# Side-chain replacements in a minibinder against a NurA domain-containing protein

Target, a NurA domain-containing protein from Actinomycetes (possibly a single domain of it): MFDADQIGQLRRLIGEQVEAGRAELDTLVEQTRGMKVTAIRPRVATSVALMASDGGNNKVAFNPFYLQVIRVVDSNGKELCLEVVSPLSDIAELGRRQFDESGSPRTALGRMMNDLGTQSLRELSPMMSGRSPSWVLVFRDLCEWATLYDLVCYRDYAADTLIVRDGLLRSKIFHGDLFVRMGERIYAAIERVRREDRRRIWLVGLAKKTQVLEYYRLAISLCGVFDNGVPCFSRVPETMLEKAYVWDEYTRDVSDDSRGEKPKFSIGSMYFVRFGPYSGDPIWTVDLMARQDGDAQAIFGYLQADAVAGFPIPFYPDCIQQADAFSRVADLDLDLIEDHLVDAIRDQVGGAKAPVVDALRLASDVAARRYE

Starting binder, 76 residues in three helices: SEEEEKELVEYAFAQAEFLDDEIAYGNIDEEEFEEMIKYIERLIPFLPPEEQEKFEKRIEELRRLFERKRREEERR

The two are predicted to dock like this:
Amino acid sequence: MFDADQIGQLRRLIGEQVEAGRAELDTLVEQTRGMKVTAIRPRVATSVALMASDGGNNKVAFNPFYLQVIRVVDSNGKELCLEVVSPLSDIAELGRRQFDESGSPRTALGRMMNDLGTQSLRELSPMMSGRSPSWVLVFRDLCEWATLYDLVCYRDYAADTLIVRDGLLRSKIFHGDLFVRMGERIYAAIERVRREDRRRIWLVGLAKKTQVLEYYRLAISLCGVFDNGVPCFSRVPETMLEKAYVWDEYTRDVSDDSRGEKPKFSIGSMYFVRFGPYSGDPIWTVDLMARQDGDAQAIFGYLQADAVAGFPIPFYPDCIQQADAFSRVADLDLDLIEDHLVDAIRDQVGGAKAPVVDALRLASDVAARRYE
Amino acid sequence: SEEEEKELVEYAFAQAEFLDDEIAYGNIDEEEFEEMIKYIERLIPFLPPEEQEKFEKRIEELRRLFERKRREEERR
């Protein structure tokens, strides 16, 4: 317990640290004061179809074995991708499985890989390596990007459609410029649909929290730039963005004068948005496709209309919350996958030991139910 | 070679920045986080000396970010 003298010393030391950081805080406030905030004009949600996709974080375990179940669904619960991998999976074979024997793609990931000019997961991403513990998570992200790519490039829509990704339109996992090339193909497909089918497709990435927003949160509150009593948005100035994307600094020649453009790992333009009417309502981070900035009012109007009905998180788009809920593998489906894992273990250890495996399975089920 | 060193630095940064994104999006658990951190730590001795200190600081930042995210999720 601190006595009065110790509390006094603690206050002085804290005050010294705050004074030392004051210049940085003043800089952040000044950057925030430069933001230009725009009120969201209301839109009717029923005039545009909203669609989201999300990949659930699903593991099935029977120690020392476990599987990552990668399931990507849309906001209507339609399954877009199902993959089952483990850290021990053969990455080269996993890549080959995306194509048939004739070399034609058979999955969303295969179609994206083919369109980007590769049949190798390692060529798609240098992080797809068996020595890296991240490769399973990277594969999940590649599957999510692939289903998003497929939704834009390979699905037909009956109405104007706003597609929402859970996460920004930024990625550091693709080799070289493949991410930006994927973005160019997405935009080309959007323009083709507009010209030939007379339908608009908008693509946005939405994040509940980002390092950029959290770094500036105090400055935003002190500045009061979003304290205007209406739902609103602001383009995040380039100076505030520079801290988010260290990757671009490694790919640039020091003699390159084209600073300020980040073409290798972003296809989005970042905004801060509040869908609620009051300053106490949450602020979120949104990436619009960079070439769709001119549609910001329409996009945020449709998102705001959906966010009003958002559950369980108020003033957060409901379509993402539905996709997240559907992407979780139901307990019954997990039990089925677990049963197949146990069966495979029984086959490997031999039939005489099957009762031992069955007994362990039963004990595991009882323990799981205890924690419900 | 000098080109190989540059590629390794870029690879290590991609790993660290991917980990940052996974923390921010809530897509990573503690076991996965610790495995990725340990992997990045194993890359550090092979980096140029000037980069090693940057990555040591970055790892400390990632640990603080992950711990803050965990506490925040537990309060919900």

All structures and outcomes described here were predicted computationally, and none was measured.

Binder helix 1 made most of the starting interface. Its F18 lay against a largely hydrophobic target patch including M127, L137, V138 and I173, while its F13 met target Y250. Acidic binder residues paired with target K59, R140, K172 and K209, and helix 2 rested against target S132 to S134.

## Variant 1: E22->R

Binder E22, in helix 1, formed a salt bridge with target R140 but also lay near the like-charged D141. With arginine here, computed binding went down. R22 reversed the arrangement, pairing with target D141 while facing R140, which suggests that R140 was the more useful partner.

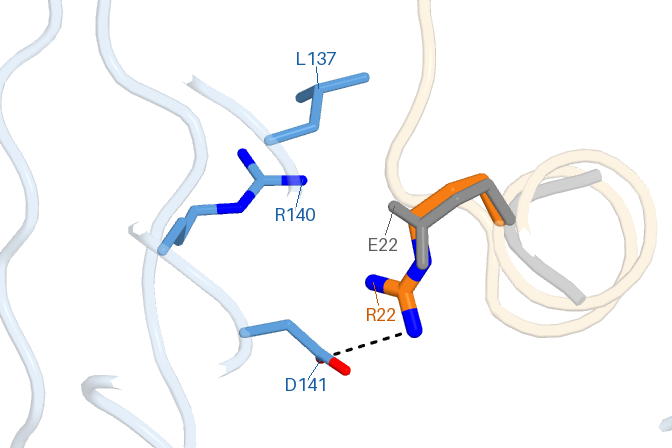
E22->R, with the old side chain gray, the new one orange, and target L137, R140 and D141 blue. Dashes in these pictures mark polar contacts in a single prediction; the discussion ignores those that don't recur across predictions.

## Variant 2: Q15->Y, Y25->Q, E32->L

In helix 1, Q15 touched target M127 and hydrogen-bonded to S132 and S134, while binder Y25 met target G167 and the L168 backbone. In helix 2, E32 paired with target K59 and touched L137. Predicted binding was far weaker, and the binder could not be placed reliably. Disturbing several polar contacts together may have been responsible.

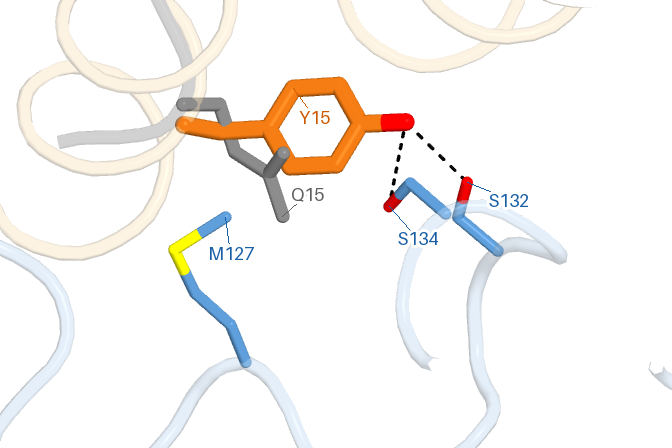
Q15->Y beside target M127, S132 and S134.

## Variant 3: A24->L

Binder A24, in helix 1, only grazed target K209. Leucine raised computed binding, and this design became the running best. L24 rested against target T210, and binder Y25 gained packing and a backbone hydrogen bond with target K209. The larger side chain probably filled space that alanine left open, helping its neighbor settle against this loop.

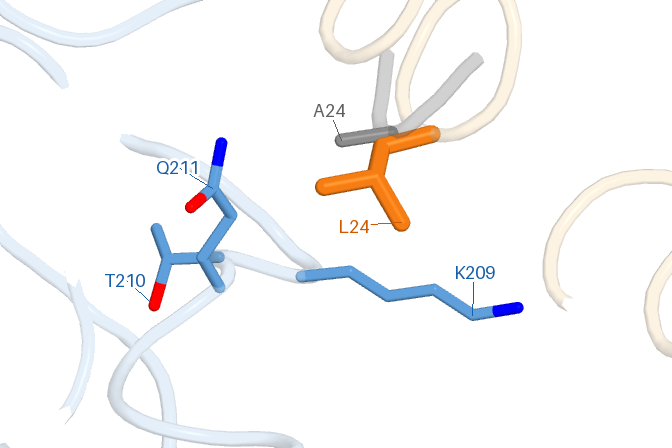
A24->L with target K209, T210 and Q211.

## Variant 4: D20->N, E51->D, K54->R

D20, in helix 1, packed against and hydrogen-bonded to target Q211. In helix 3, E51 brushed target W247 and K54 had no lasting contact. Predicted binding was stronger, so all three replacements joined L24 in the running best.

R54 now lay against target W247, D51 made no stable contact, and N20 only skimmed target Q211. Binder Y25 also lost a contact with target A207. Arginine's flat, charged end suits a tryptophan ring, a plausible source of the gain, although no replacement was tested alone.

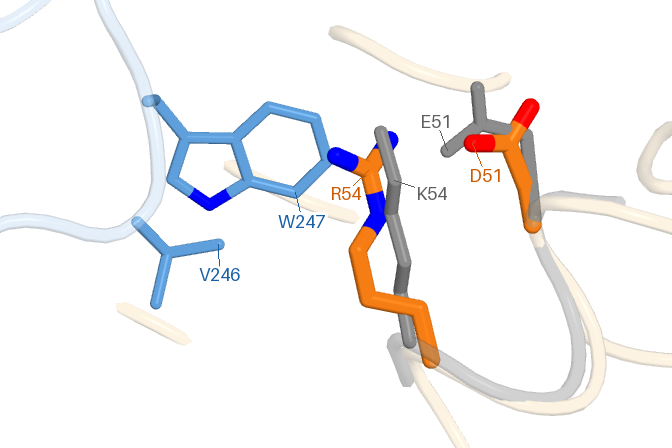
K54->R and E51->D near target V246 and W247.

## Variant 5: E17->R, D29->S, M36->F

E17, in helix 1, lightly touched target K172, Q211 and W247, and the binder's loop residue D29 grazed target K59. M36, in helix 2, covered target P133 and S134. Computed binding fell sharply, leaving no dependable pose. Removing acids near target lysines could have hurt, as could putting a rigid ring in place of flexible methionine.

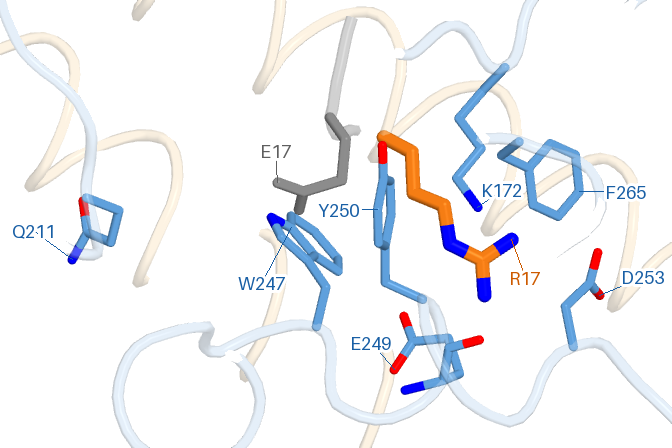
E17->R among target residues including K172, Q211 and W247.

## Variant 6: E10->V, F55->Q, E73->Q

E10, in helix 1, paired with target K264 close to the acidic E249. In helix 3, F55 leaned on target W247, while binder E73 had no regular partner. The result was weaker predicted binding. V10 reached target W247, but binder Q55 and R54 did not hold it, and binder F13 lost target F265. Valine apparently did not repay the lost salt bridge and aromatic packing.

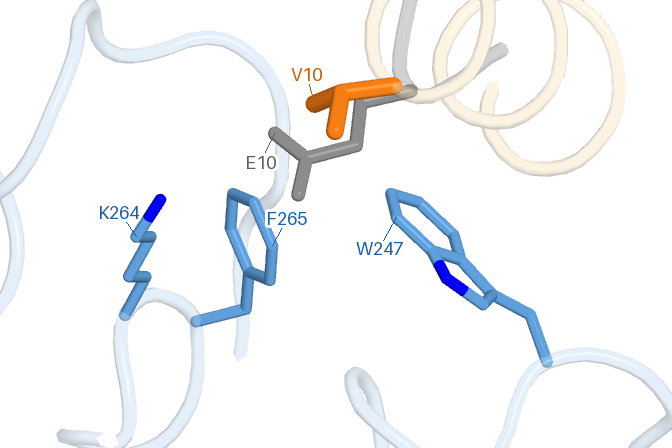
E10->V with target W247, K264 and F265.

## Variant 7: E22->D, R54->M, E73->Y

Binder E22 touched target L137 while pairing with R140, binder R54 lay on target W247, and binder E73 was outside the interface. Predicted binding dropped steeply, and the binder's placement became uncertain. Aspartate keeps the charge but may be too short to reach target R140, though the other replacements could also have contributed.

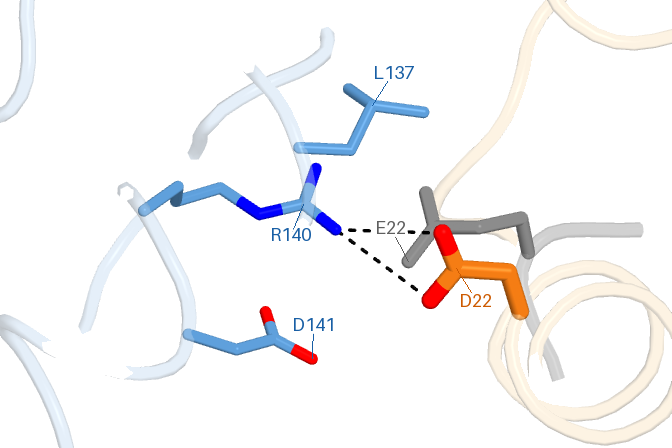
E22->D beside target L137, R140 and D141.

## Variant 8: F13->Q, Q15->K, E32->Q

Binder F13 nestled among target K172, W247, Y250 and F265. Binder Q15 hydrogen-bonded to target S132 and S134, and binder E32 paired with target K59. Together these replacements made predicted binding much weaker. No trustworthy pose emerged, but losing an aromatic anchor while shifting the charge toward positive probably suited this lysine-bearing site poorly.

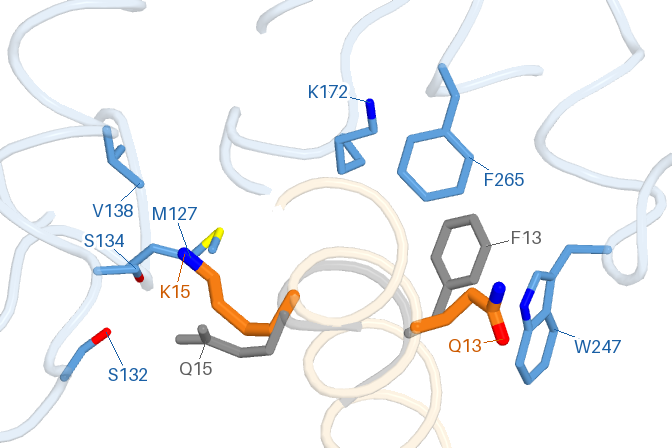
Q15->K and F13->Q overlaid on the earlier design's pose, with target S132, S134, K172 and W247.

## Variant 9: F18->K

Binder F18 sat against target M127, S134, L137, V138 and I173. This single replacement sent computed binding far down, with no reliable arrangement of the complex. The likely reason is that lysine gave up the ring's broad packing surface and brought a charge onto a mostly hydrophobic patch.

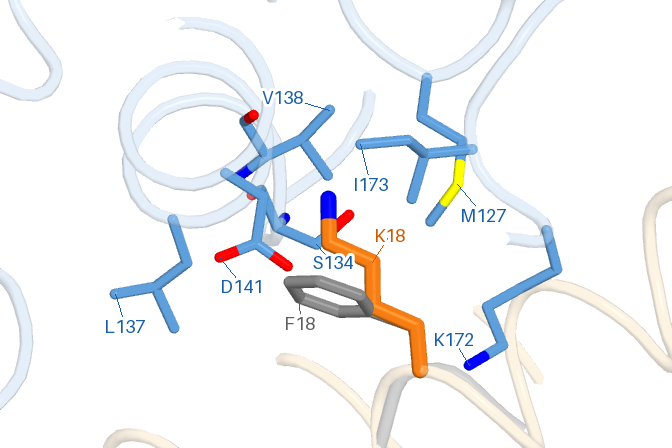
F18->K overlaid on the earlier design's pose, with target M127, L137, V138 and I173.

## Variant 10: Q15->Y

Binder Q15, which touched target M127 and hydrogen-bonded to S132 and S134, was now replaced alone. Predicted binding weakened, though less than in variant 2. Y15 kept those contacts, but binder F18, F13 and R54 lost target M127, F265 and W247, respectively. Binder E10 and A14 gained packing around target W247. The bulkier ring may have nudged helix 1 into a poorer fit.

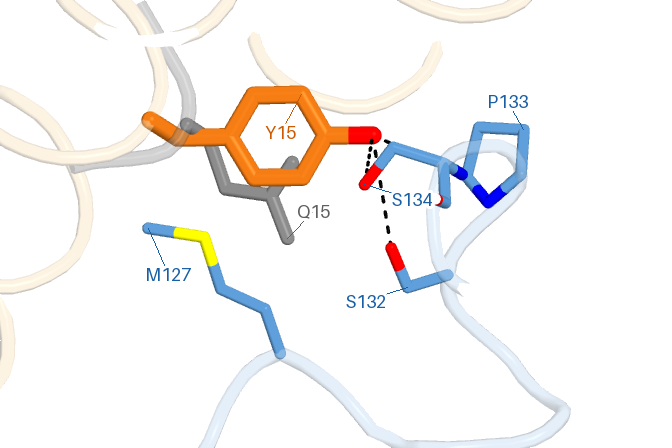
Q15->Y with target M127, S132, P133 and S134.

## Variant 11: F13->H, I37->V, R42->E

Binder F13 occupied the target's aromatic cluster of W247, Y250 and F265, whereas I37 and R42, in helix 2, made no persistent target contact. A large fall in computed binding followed. H13 merely brushed target K172. The smaller, more polar ring is the likeliest cause, although the other replacements might have altered the binder's fold or charge balance.

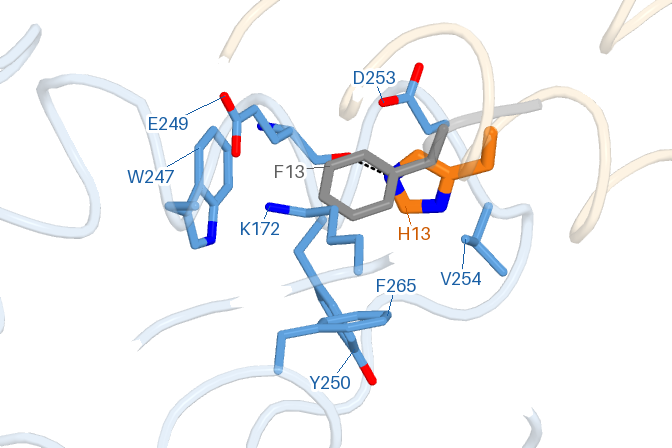
F13->H near target K172, W247, Y250 and F265.

## Variant 12: F13->S, A14->I, D21->K

All three helix 1 residues contacted target K172, F13 and A14 through packing and D21 through a salt bridge. Predicted binding was far weaker, and no pose could be assigned with confidence. Serine cannot supply a ring's packing, isoleucine may have crowded the site, and lysine would be expected to repel target K172.

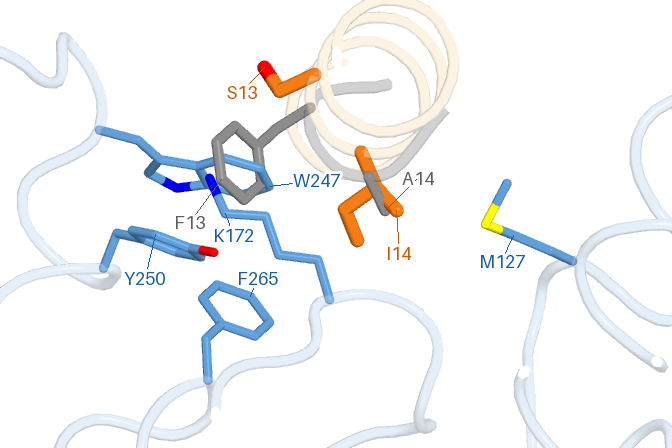
F13->S and A14->I with target M127, K172, W247 and Y250.

## Variant 13: A14->N

Binder A14 rested against target K172. Computed binding was essentially unchanged, and the running best kept alanine. N14 preserved that contact and hydrogen-bonded to target Y250, while binder E10 and E17 gained packing on the aromatic cluster. Binder F13 lost target F265, however, and binder R54 and F55 both left target W247. The gains and losses seem to have balanced.

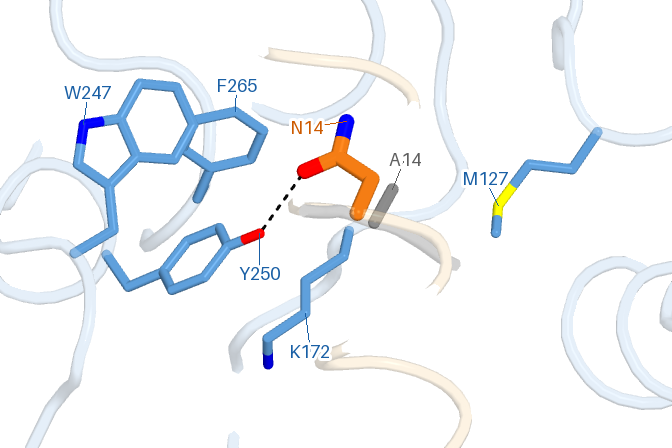
A14->N beside target K172, W247, Y250 and F265.

## Variant 14: F13->H, M36->V, E73->R

Binder F13 filled the aromatic cluster, binder M36 covered target P133 and S134, and binder E73 had no consistent contact. Computed binding went down markedly. H13 lay against target D248 instead of the aromatics, and V36 retained only target S134. Binder E10 also lost its salt bridge to target K264. As in variant 11, histidine appeared a poor substitute, though it was never tested alone.

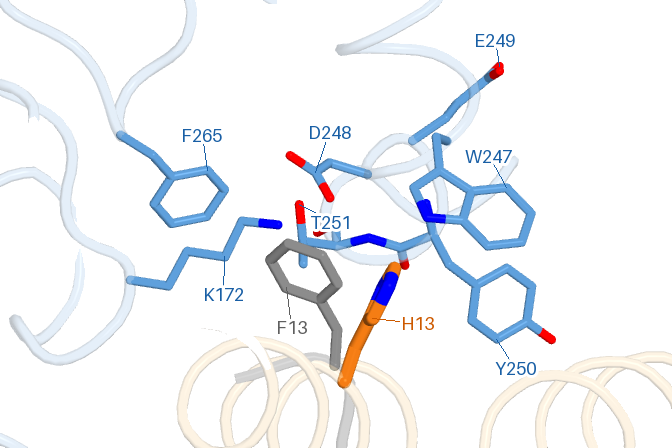
F13->H with target W247, D248, Y250 and F265.

## Variant 15: Q15->S, E32->M, F55->Y

Binder Q15 hydrogen-bonded to target S132 and S134, binder E32 paired with target K59, and binder F55 touched target W247. Predicted binding weakened greatly, and the binder shifted on the target. M32 settled against target P133, S134 and L137, S15 only grazed target M127, and Y55 made no lasting contact. The lost polar interactions may have been holding the helices in register.

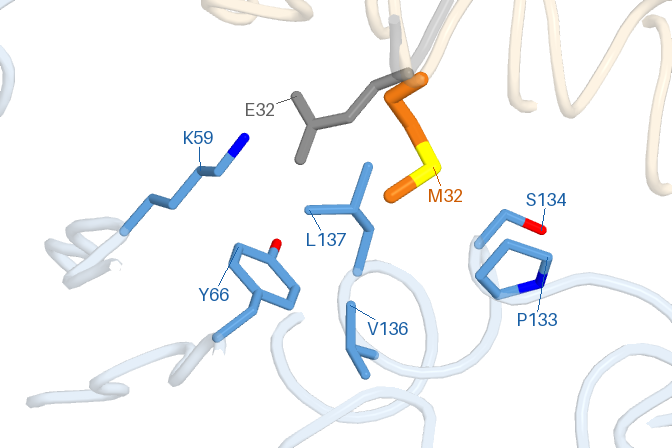
E32->M near target K59, P133, S134 and L137.

## The best design and what this target wants

The best design was variant 4, carrying D20->N, A24->L, E51->D and K54->R, with far stronger predicted binding than the start.

Final sequence: SEEEEKELVEYAFAQAEFLNDEILYGNIDEEEFEEMIKYIERLIPFLPPEDQERFEKRIEELRRLFERKRREEERR

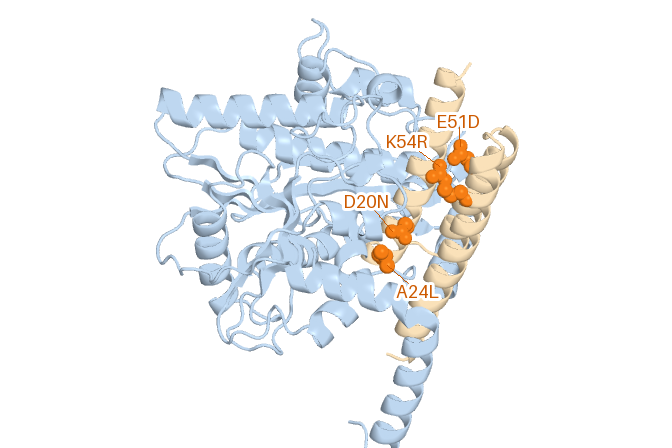
The whole final complex, with the target pale blue, the binder pale orange, and side chains that differ from the start as orange spheres.

The predictions favor an interface built on helix 1, with F18 on the target's hydrophobic patch and F13 in its aromatic cluster. The evidence is most direct for F18, since F13 was only replaced alongside other residues. Around these anchors, they favor binder Q15 by target S132 and S134 and binder E22 facing target R140. Less certainly, they favor acids at binder positions 10, 21 and 32, opposite target K264, K172 and K59, and methionine at 36.

Leucine is preferred to alanine at binder position 24, although its contact with target T210 did not persist in the final model. Binder R54 and F55 suit target W247, but R54 helped only in company with N20 and D51, and these contacts appear exchangeable for others. The predictions discourage polar or charged residues at either aromatic anchor, tyrosine at binder position 15, and positive charges facing the target's basic side chains.